A surface that mixes acidic, basic and hydrophobic side chains poses a chemical problem: a binder has to cover the greasy patches without burying charges that lack a partner. The site considered here, on a GYD domain-containing protein from Syntrophorhabdus aromaticivorans, is such a surface. All structures and binding effects below are computed estimates that only experiments could confirm.

Target: MPIYIMISTLTDEGRKTLKKHPDRIEEVNREIENMGAKVLAQYAVLGQYDFINILDAPNNEAIAKISIELGSRGTIQIVTLPAIPVDEFIEKWGT

The binder is an antibody Fv, with its heavy chain (HC) and light chain (LC) each numbered sequentially.

Starting design: VH: QVQLQQSGAELARPGASVKLSCKATGYTFSSYEMQWVKQRPGQGMEWIGAIIASFGIIRYTQKFKGKATLTADKSSSTAFMQLRSLASEDSAVYYCAREDSLENYEREIYWGQGTTLTVSS VL: QAVVTQESALTTSPGETVTLTCRSSTGAITEYQWVNWVQEKPDHLFTGLIGGMSYRIPGVPARFSGSLIGDKAALTITGAQTEDEAIYFCALSLSTNEVFGGGTKLTVL

Backbone model:
Amino acid sequence: MPIYIMISTLTDEGRKTLKKHPDRIEEVNREIENMGAKVLAQYAVLGQYDFINILDAPNNEAIAKISIELGSRGTIQIVTLPAIPVDEFIEKWGT
Amino acid sequence: QVQLQQSGAELARPGASVKLSCKATGYTFSSYEMQWVKQRPGQGMEWIGAIIASFGIIRYTQKFKGKATLTADKSSSTAFMQLRSLASEDSAVYYCAREDSLENYEREIYWGQGTTLTVSS
Amino acid sequence: QAVVTQESALTTSPGETVTLTCRSSTGAITEYQWVNWVQEKPDHLFTGLIGGMSYRIPGVPARFSGSLIGDKAALTITGAQTEDEAIYFCALSLSTNEVFGGGTKLTVL
Repeated sequence: MPIYIMISTLTDEGRKTLKKHPDRIEEVNREIENMGAKVLAQYAVLGQYDFINILDAPNNEAIAKISIELGSRGTIQIVTLPAIPVDEFIEKWGT
Repeated sequence: QVQLQQSGAELARPGASVKLSCKATGYTFSSYEMQWVKQRPGQGMEWIGAIIASFGIIRYTQKFKGKATLTADKSSSTAFMQLRSLASEDSAVYYCAREDSLENYEREIYWGQGTTLTVSS
Repeated sequence: QAVVTQESALTTSPGETVTLTCRSSTGAITEYQWVNWVQEKPDHLFTGLIGGMSYRIPGVPARFSGSLIGDKAALTITGAQTEDEAIYFCALSLSTNEVFGGGTKLTVL
């Protein structure tokens, strides 16, 4: 299962939008689904980042399209990390 | 071949709780998603939720939040679903289904044989 | 809330090709969406056929195929057999849940 950790930071415009329309989070999730990924888990976080999304997506190209589409709106900045479950990582290195 | 063995039929009283099990055999190395589905006669199929034990990720349809609790035991390859505060509308056949996501939107999906739950007064 | 719509019933004959369709109320189904096809036979025997748009699950007979036809997902049975008489569900995978269609009853006469 290709897993990605999408880390985002709201811009000033993003904060204004979310304050007025908090349901925008659900709308963005639907847009992600229409681009071929699933939001498996989603957290609002405190500190230098604002949201963490765990995504099931088929490949890097799908994630790149999602990141460009969402980031181009000027409401968020995105850093995305491909992820391997630790149990799966250990088993692949333990022969 | 992946096979899912579900626990036997349950008879319960209103207000009780029940815990259903789903044991997977035919090991695969990749992470997998165990889904739970409710089927009532004439009402089609309702997706309850899913658990990905390797990530500790659990998802529920809103209707089943608070009603269903999903857990898993990785060492025994067994998923569990507890249903609480049972009522007549909880009488149904409950299925587990194991889903393995592959690349390029491909998936392998395997179904259990179902567990019949009857809630009677 | 997505609603997935399927034909309620179809009739075919042994050796014929039949196509079952699956559409979403929220718009066209695209090649990027995860669509699954499941067969239900008597005594609640569920068998996954297609996992994704076109991936035939190992062990499924080659006469079953999945595709995108226009804005709908499709399950095609090429050379239907009498044992293919069953109910066929499609399911659309979403982030919050999976949505099942109402199922198509296929009769093979």

Each mutant is built on the best design so far, the incumbent, and compared with it.

## Mutant 1: HC 52 and 55

Here's what I to L at HC position 52 and F to K at HC position 55 do to this binder: they lower predicted affinity. Neither the starting design nor this CDR-H2 mutant has a reliable placement on the target, so contacts cannot explain the loss.

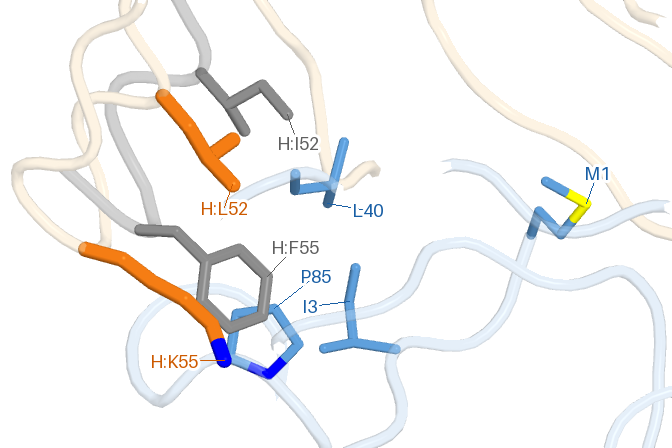
HC I to L at 52 and F to K at 55, with old side chains in gray, new ones in orange, and target M1, I3, L40 and P85 in blue. The close-ups each come from a single predicted structure, whose polar contacts are dashed; the text goes by what most predictions agree on, which may be fewer bonds.

## Mutant 2: HC 30 and 107

When S to R at HC position 30 and R to G at HC position 107 are introduced, predicted binding declines. CDR-H1 gains a positive charge and CDR-H3 loses one, but how either meets the target is uncertain.

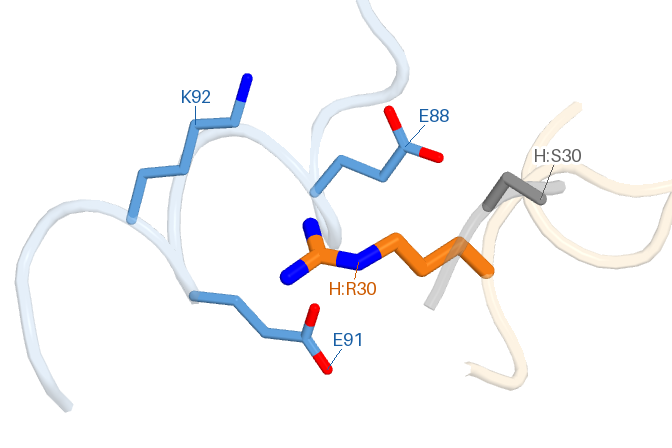
HC S to R at 30, with target E88, E91 and K92.

## Mutant 3: HC 54

For this complex, S to M at HC position 54 is a computed affinity-reducing change. A small hydroxyl gives way to a long thioether, with no dependable contacts to interpret.

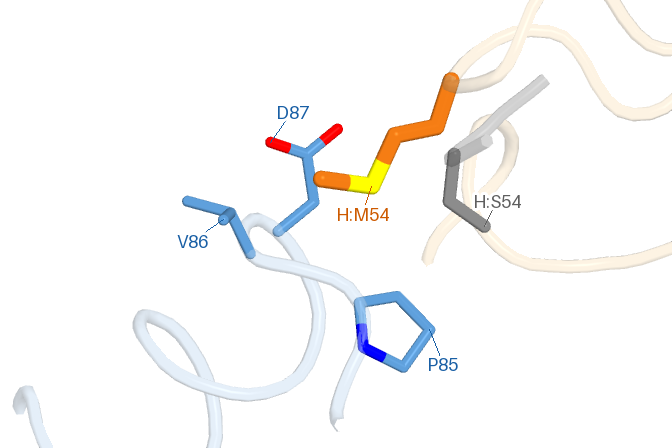
HC S to M at 54, with target P85, V86 and D87.

## Mutant 4: HC 101 and 105

Modeled here are S to Y at HC position 101 and Y to M at HC position 105, and they appear to impair binding. Relocating an aromatic ring within CDR-H3 leaves the docking unresolved.

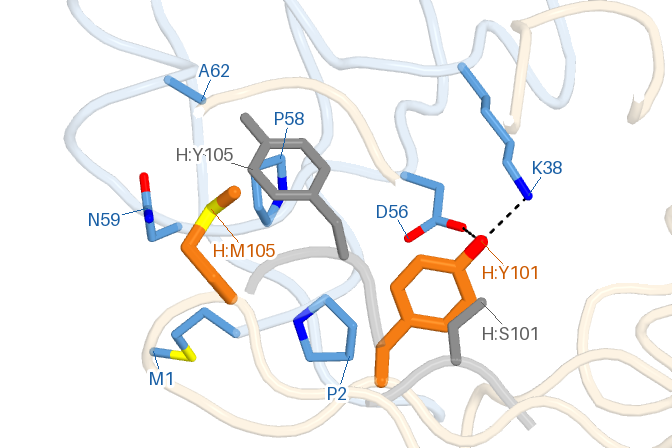
HC S to Y at 101 and Y to M at 105, with target K38, D56 and P58.

## Mutant 5: HC 54 and LC 32

With S to A at HC position 54 and Y to N at LC position 32, the modeled antibody seems to bind less strongly than the incumbent. Both side chains shrink, but the geometry is too uncertain to supply a reason.

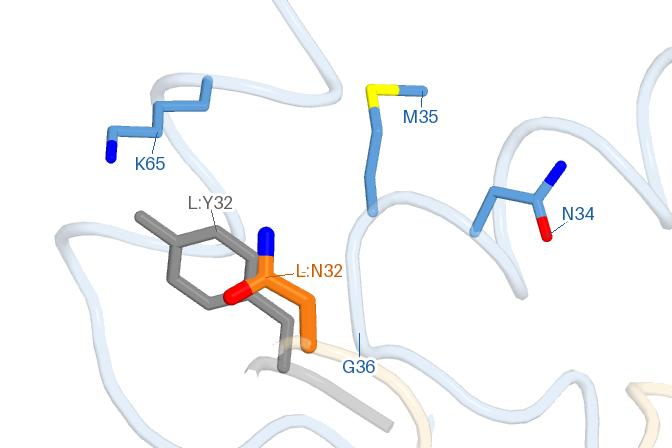
LC Y to N at 32, with target N34, M35, G36 and K65.

## Mutant 6: LC 32 and 95

Y to I at LC position 32 and S to V at LC position 95, against the target: a predicted regression. Branched hydrocarbons replace hydroxyl-bearing side chains, again without a settled binding mode. The starting design remains the incumbent.

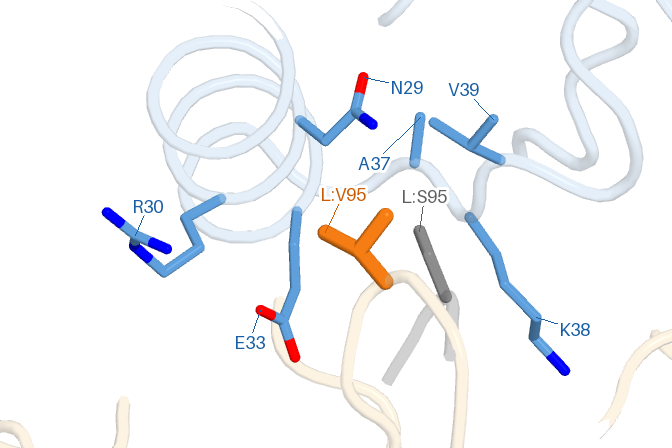
LC S to V at 95, with target N29, R30, E33 and V39.

## Mutant 7: LC 26

Here's what T to W at LC position 26 does: it greatly raises predicted affinity. The complex now has a well-defined arrangement, with this CDR-L1 tryptophan lying against target R30. A broad, electron-rich indole suits arginine's long chain and flat cationic end, so it plausibly anchors the antibody. As the only edit, it earns the credit and is carried forward.

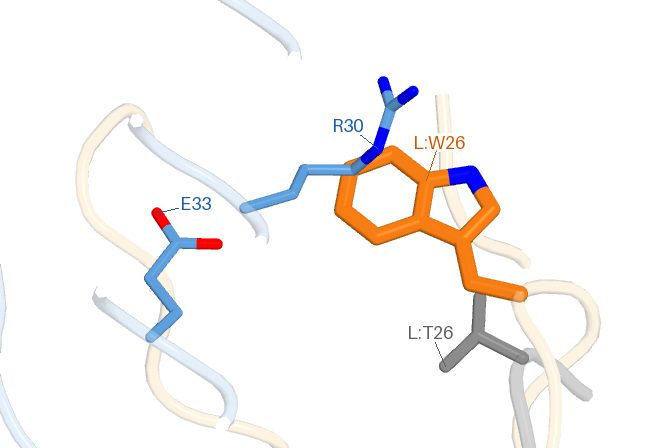
LC T to W at 26, with target R30 and E33.

## Mutant 8: HC 104 and 105

When N to R at HC position 104 and Y to W at HC position 105 enter the incumbent, predicted binding declines sharply. Beforehand, HC N104 grazes target P58 and N59, while HC Y105 rests on target G36 and P58. Afterward, the antibody cannot be placed reliably. The combined bulk may crowd CDR-H3, though neither edit can be blamed alone. Both are dropped.

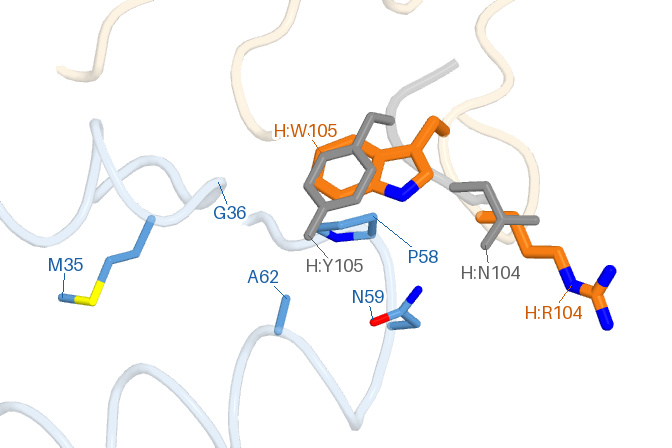
HC N to R at 104 and Y to W at 105, with target G36, P58 and N59.

## Mutant 9: LC 95 and 96

In the complex, S to N at LC position 95 with T to L at LC position 96 is predicted to be affinity-enhancing. In CDR-L3, S95 hydrogen-bonds to target E33 and the backbone of target V39. LC N95 keeps a backbone hydrogen bond to target E33, and its longer amide reaches target E26 and N29. LC T96 only brushes target E33, whereas leucine nestles against target V39, A41 and Q42.

Elsewhere, HC E99 gains a salt bridge to target K38 and HC F55 meets target A83, while LC Q33 and S93 lose hydrogen bonds. An amide facing the polar helix and a hydrocarbon facing the strand are a plausible match. The pair is kept.

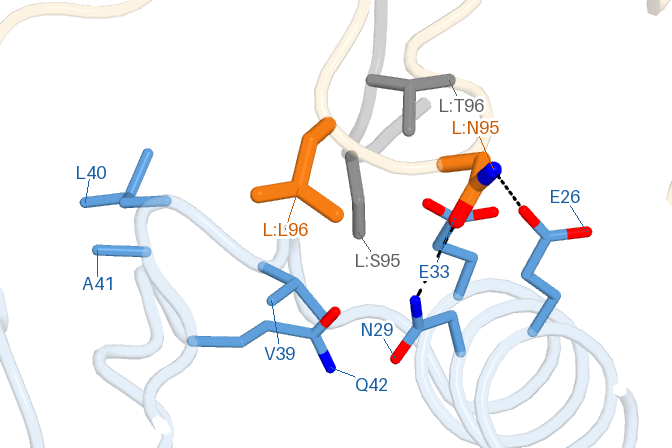
LC S to N at 95 and T to L at 96, with target E26, N29, E33, V39 and A41.

## Mutant 10: HC 31 and 105, LC 34

This model combines S to T at HC position 31, Y to W at HC position 105 and W to Y at LC position 34, and binding appears impaired. HC T31 still hydrogen-bonds to target E88, though no longer through its backbone. HC W105 adds contact with target A62 and a hydrogen bond to the target G36 backbone. However, LC W34 bonds to that backbone and covers target D56 and P58, whereas tyrosine makes no lasting contact. LC N95 also lets go of target E26. The losses may outweigh the gains, and the incumbent stays.

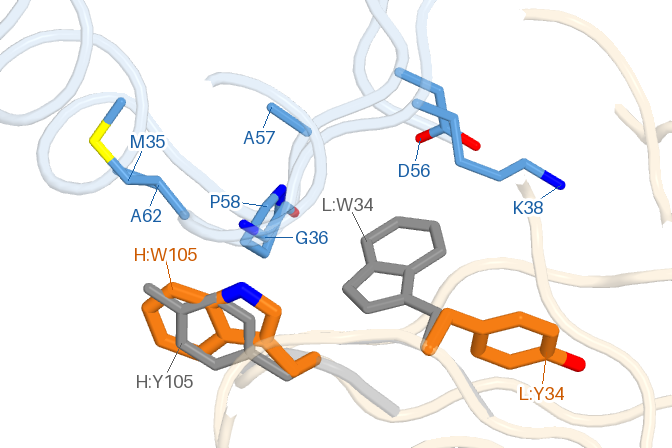
HC Y to W at 105 and LC W to Y at 34, with target G36, D56, P58 and A62.

## Mutant 11: HC 52 and 55, LC 94

With I to L at HC position 52, F to W at HC position 55 and L to D at LC position 94, the modeled antibody seems to bind more strongly. HC W55 retains phenylalanine's contacts with target I3, A83 and P85, gives up target I84, and reaches target I5 and I54. HC L52 keeps target M1 but leaves target L40. LC L94 hardly meets target E33, while aspartate forms a salt bridge with target R30.

Fuller hydrophobic coverage and charge pairing could both contribute. All three edits are carried forward, including the leucine that is rejected in different company in mutant 1.

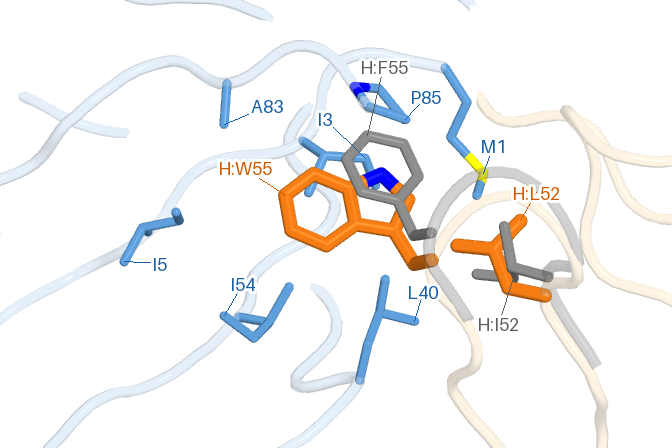
HC I to L at 52 and F to W at 55, with target M1, I3, I5, I54 and P85.

## Mutant 12: LC 30

T to Q at LC position 30, against the target: essentially no predicted change. Threonine hydrogen-bonds to the backbone of target N34, whereas glutamine leans against that residue, and LC Y32 loses touch with target M35. The exchange brings no evident advantage, so threonine stays.

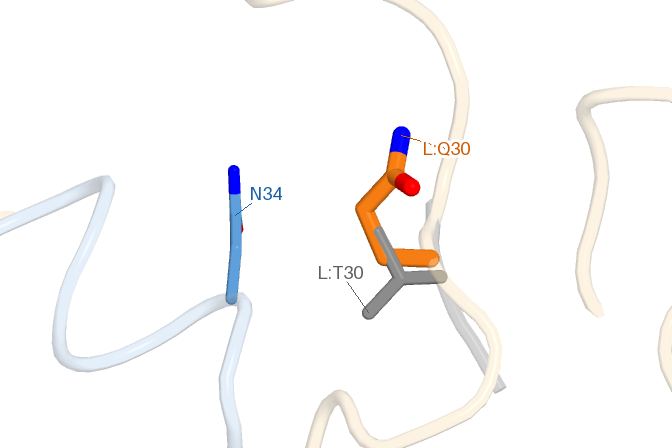
LC T to Q at 30, with target N34.

## Mutant 13: HC 59 and LC 96

Here's what R to Q at HC position 59 and L to H at LC position 96 do: they greatly lower predicted affinity. Glutamine looks helpful, since it removes a positive charge near target K38, stays against target L40 and bonds to its backbone. But histidine retains only target V39, losing leucine's contacts with target N29, A41 and Q42 and its backbone hydrogen bond to target E33. Packing also loosens at HC L52, LC S93 and LC N95. A polar ring may fit leucine's niche poorly, although the edits are not tested separately. Neither is kept.

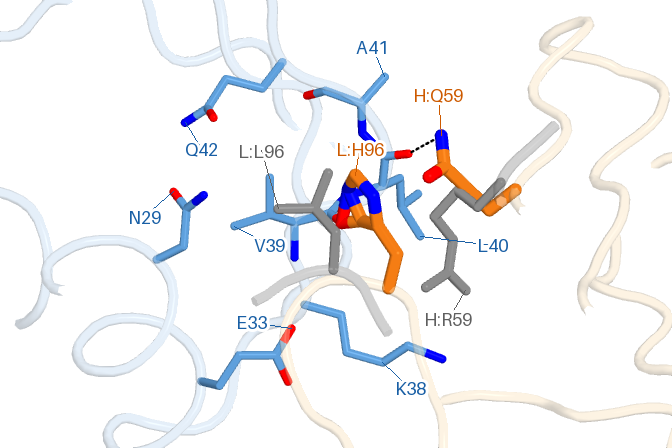
HC R to Q at 59 and LC L to H at 96, with target K38, V39, L40 and A41.

## Mutant 14: HC 52 and 104, LC 98

When L to F at HC position 52, N to P at HC position 104 and E to R at LC position 98 are introduced, predicted binding falls steeply. In the incumbent, HC L52 touches target M1, HC N104 skims target P58 and N59, and LC E98 forms a salt bridge with target K38. The mutant has no trustworthy binding mode and is discarded. Charge reversal beside the lysine is a likely cause, but added bulk or a proline-constrained loop could also matter.

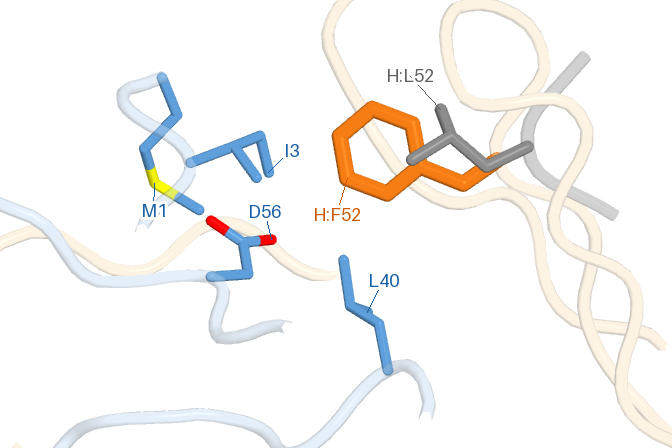
HC L to F at 52, with target M1, I3, L40 and D56.

## Mutant 15: LC 33 and 34

For the bound antibody, Q to L at LC position 33 with W to V at LC position 34 is computed to be affinity-enhancing. Leucine gives up glutamine's hydrogen bond to target N34 but lies against both target E33 and N34. In this incumbent, LC W34 makes only glancing contact with target K38, and the smaller valine fits against that lysine.

HC R107 also settles against target K38, and the backbones of LC A28 and T30 gain hydrogen bonds to target N34, although HC E33 loses its salt bridge to target K38. Removing an underused ring may let the loops sit closer. Both edits are kept.

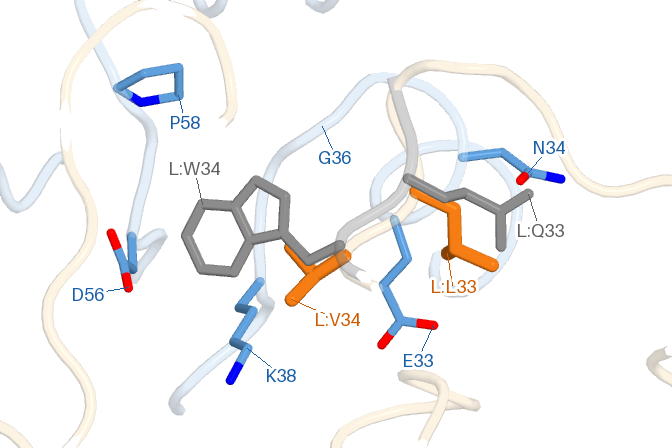
LC Q to L at 33 and W to V at 34, with target E33, N34 and K38.

## Mutant 16: HC 54 and LC 93

Modeled in this case are S to G at HC position 54 and S to P at LC position 93, which appear to leave binding about the same. Glycine loses serine's contact with target P85 and hydrogen bond to target E88, while proline preserves the packing against target E33. HC W55 also slips off target I54. The contacts do not explain why these losses cost so little. The incumbent stays.

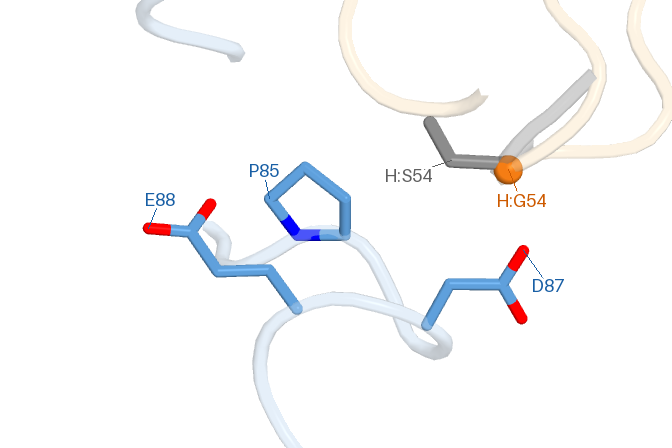
HC S to G at 54, with target P85, D87 and E88.

## What the predictions favor

The best design is mutant 15, predicted to bind far better than the start: VH: QVQLQQSGAELARPGASVKLSCKATGYTFSSYEMQWVKQRPGQGMEWIGAILASWGIIRYTQKFKGKATLTADKSSSTAFMQLRSLASEDSAVYYCAREDSLENYEREIYWGQGTTLTVSS VL: QAVVTQESALTTSPGETVTLTCRSSWGAITEYLVVNWVQEKPDHLFTGLIGGMSYRIPGVPARFSGSLIGDKAALTITGAQTEDEAIYFCALSDNLNEVFGGGTKLTVL

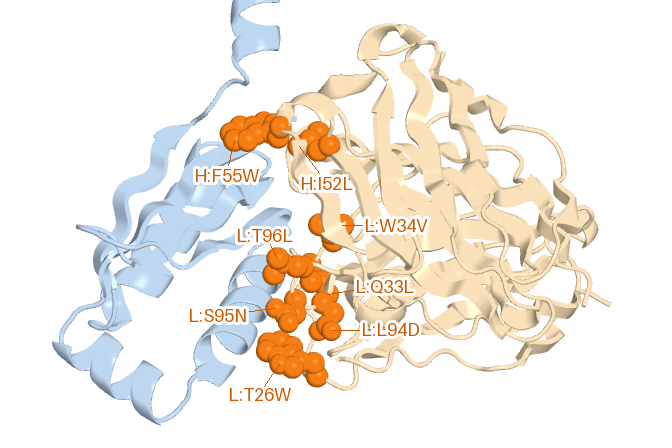
The final complex, with the target in pale blue, the binder in pale orange and side chains that differ from the start as orange spheres.

Along the target helix, the predictions favor tryptophan at LC 26 against target R30, the only gain traced to a single edit. With support from grouped edits, they also favor an acid at LC 94 for the same arginine, an amide at LC 95 for target N29, and aliphatic side chains at LC 33 and 34 against target N34 and K38, respectively.

On the hydrophobic surfaces, they favor leucine at LC 96 over target V39 and A41, and a large aromatic at HC 55 over target I3, I5, I54, A83 and P85. Salt bridges complete the modeled interface: HC E99 and LC E98 pair with target K38, HC R107 with target D56, and HC K74 with target D87.

The changes to avoid, each seen only alongside other edits, are a positive charge at LC 98 or HC 55, histidine at LC 96, arginine or proline at HC 104, and replacement of the tyrosine at HC 105.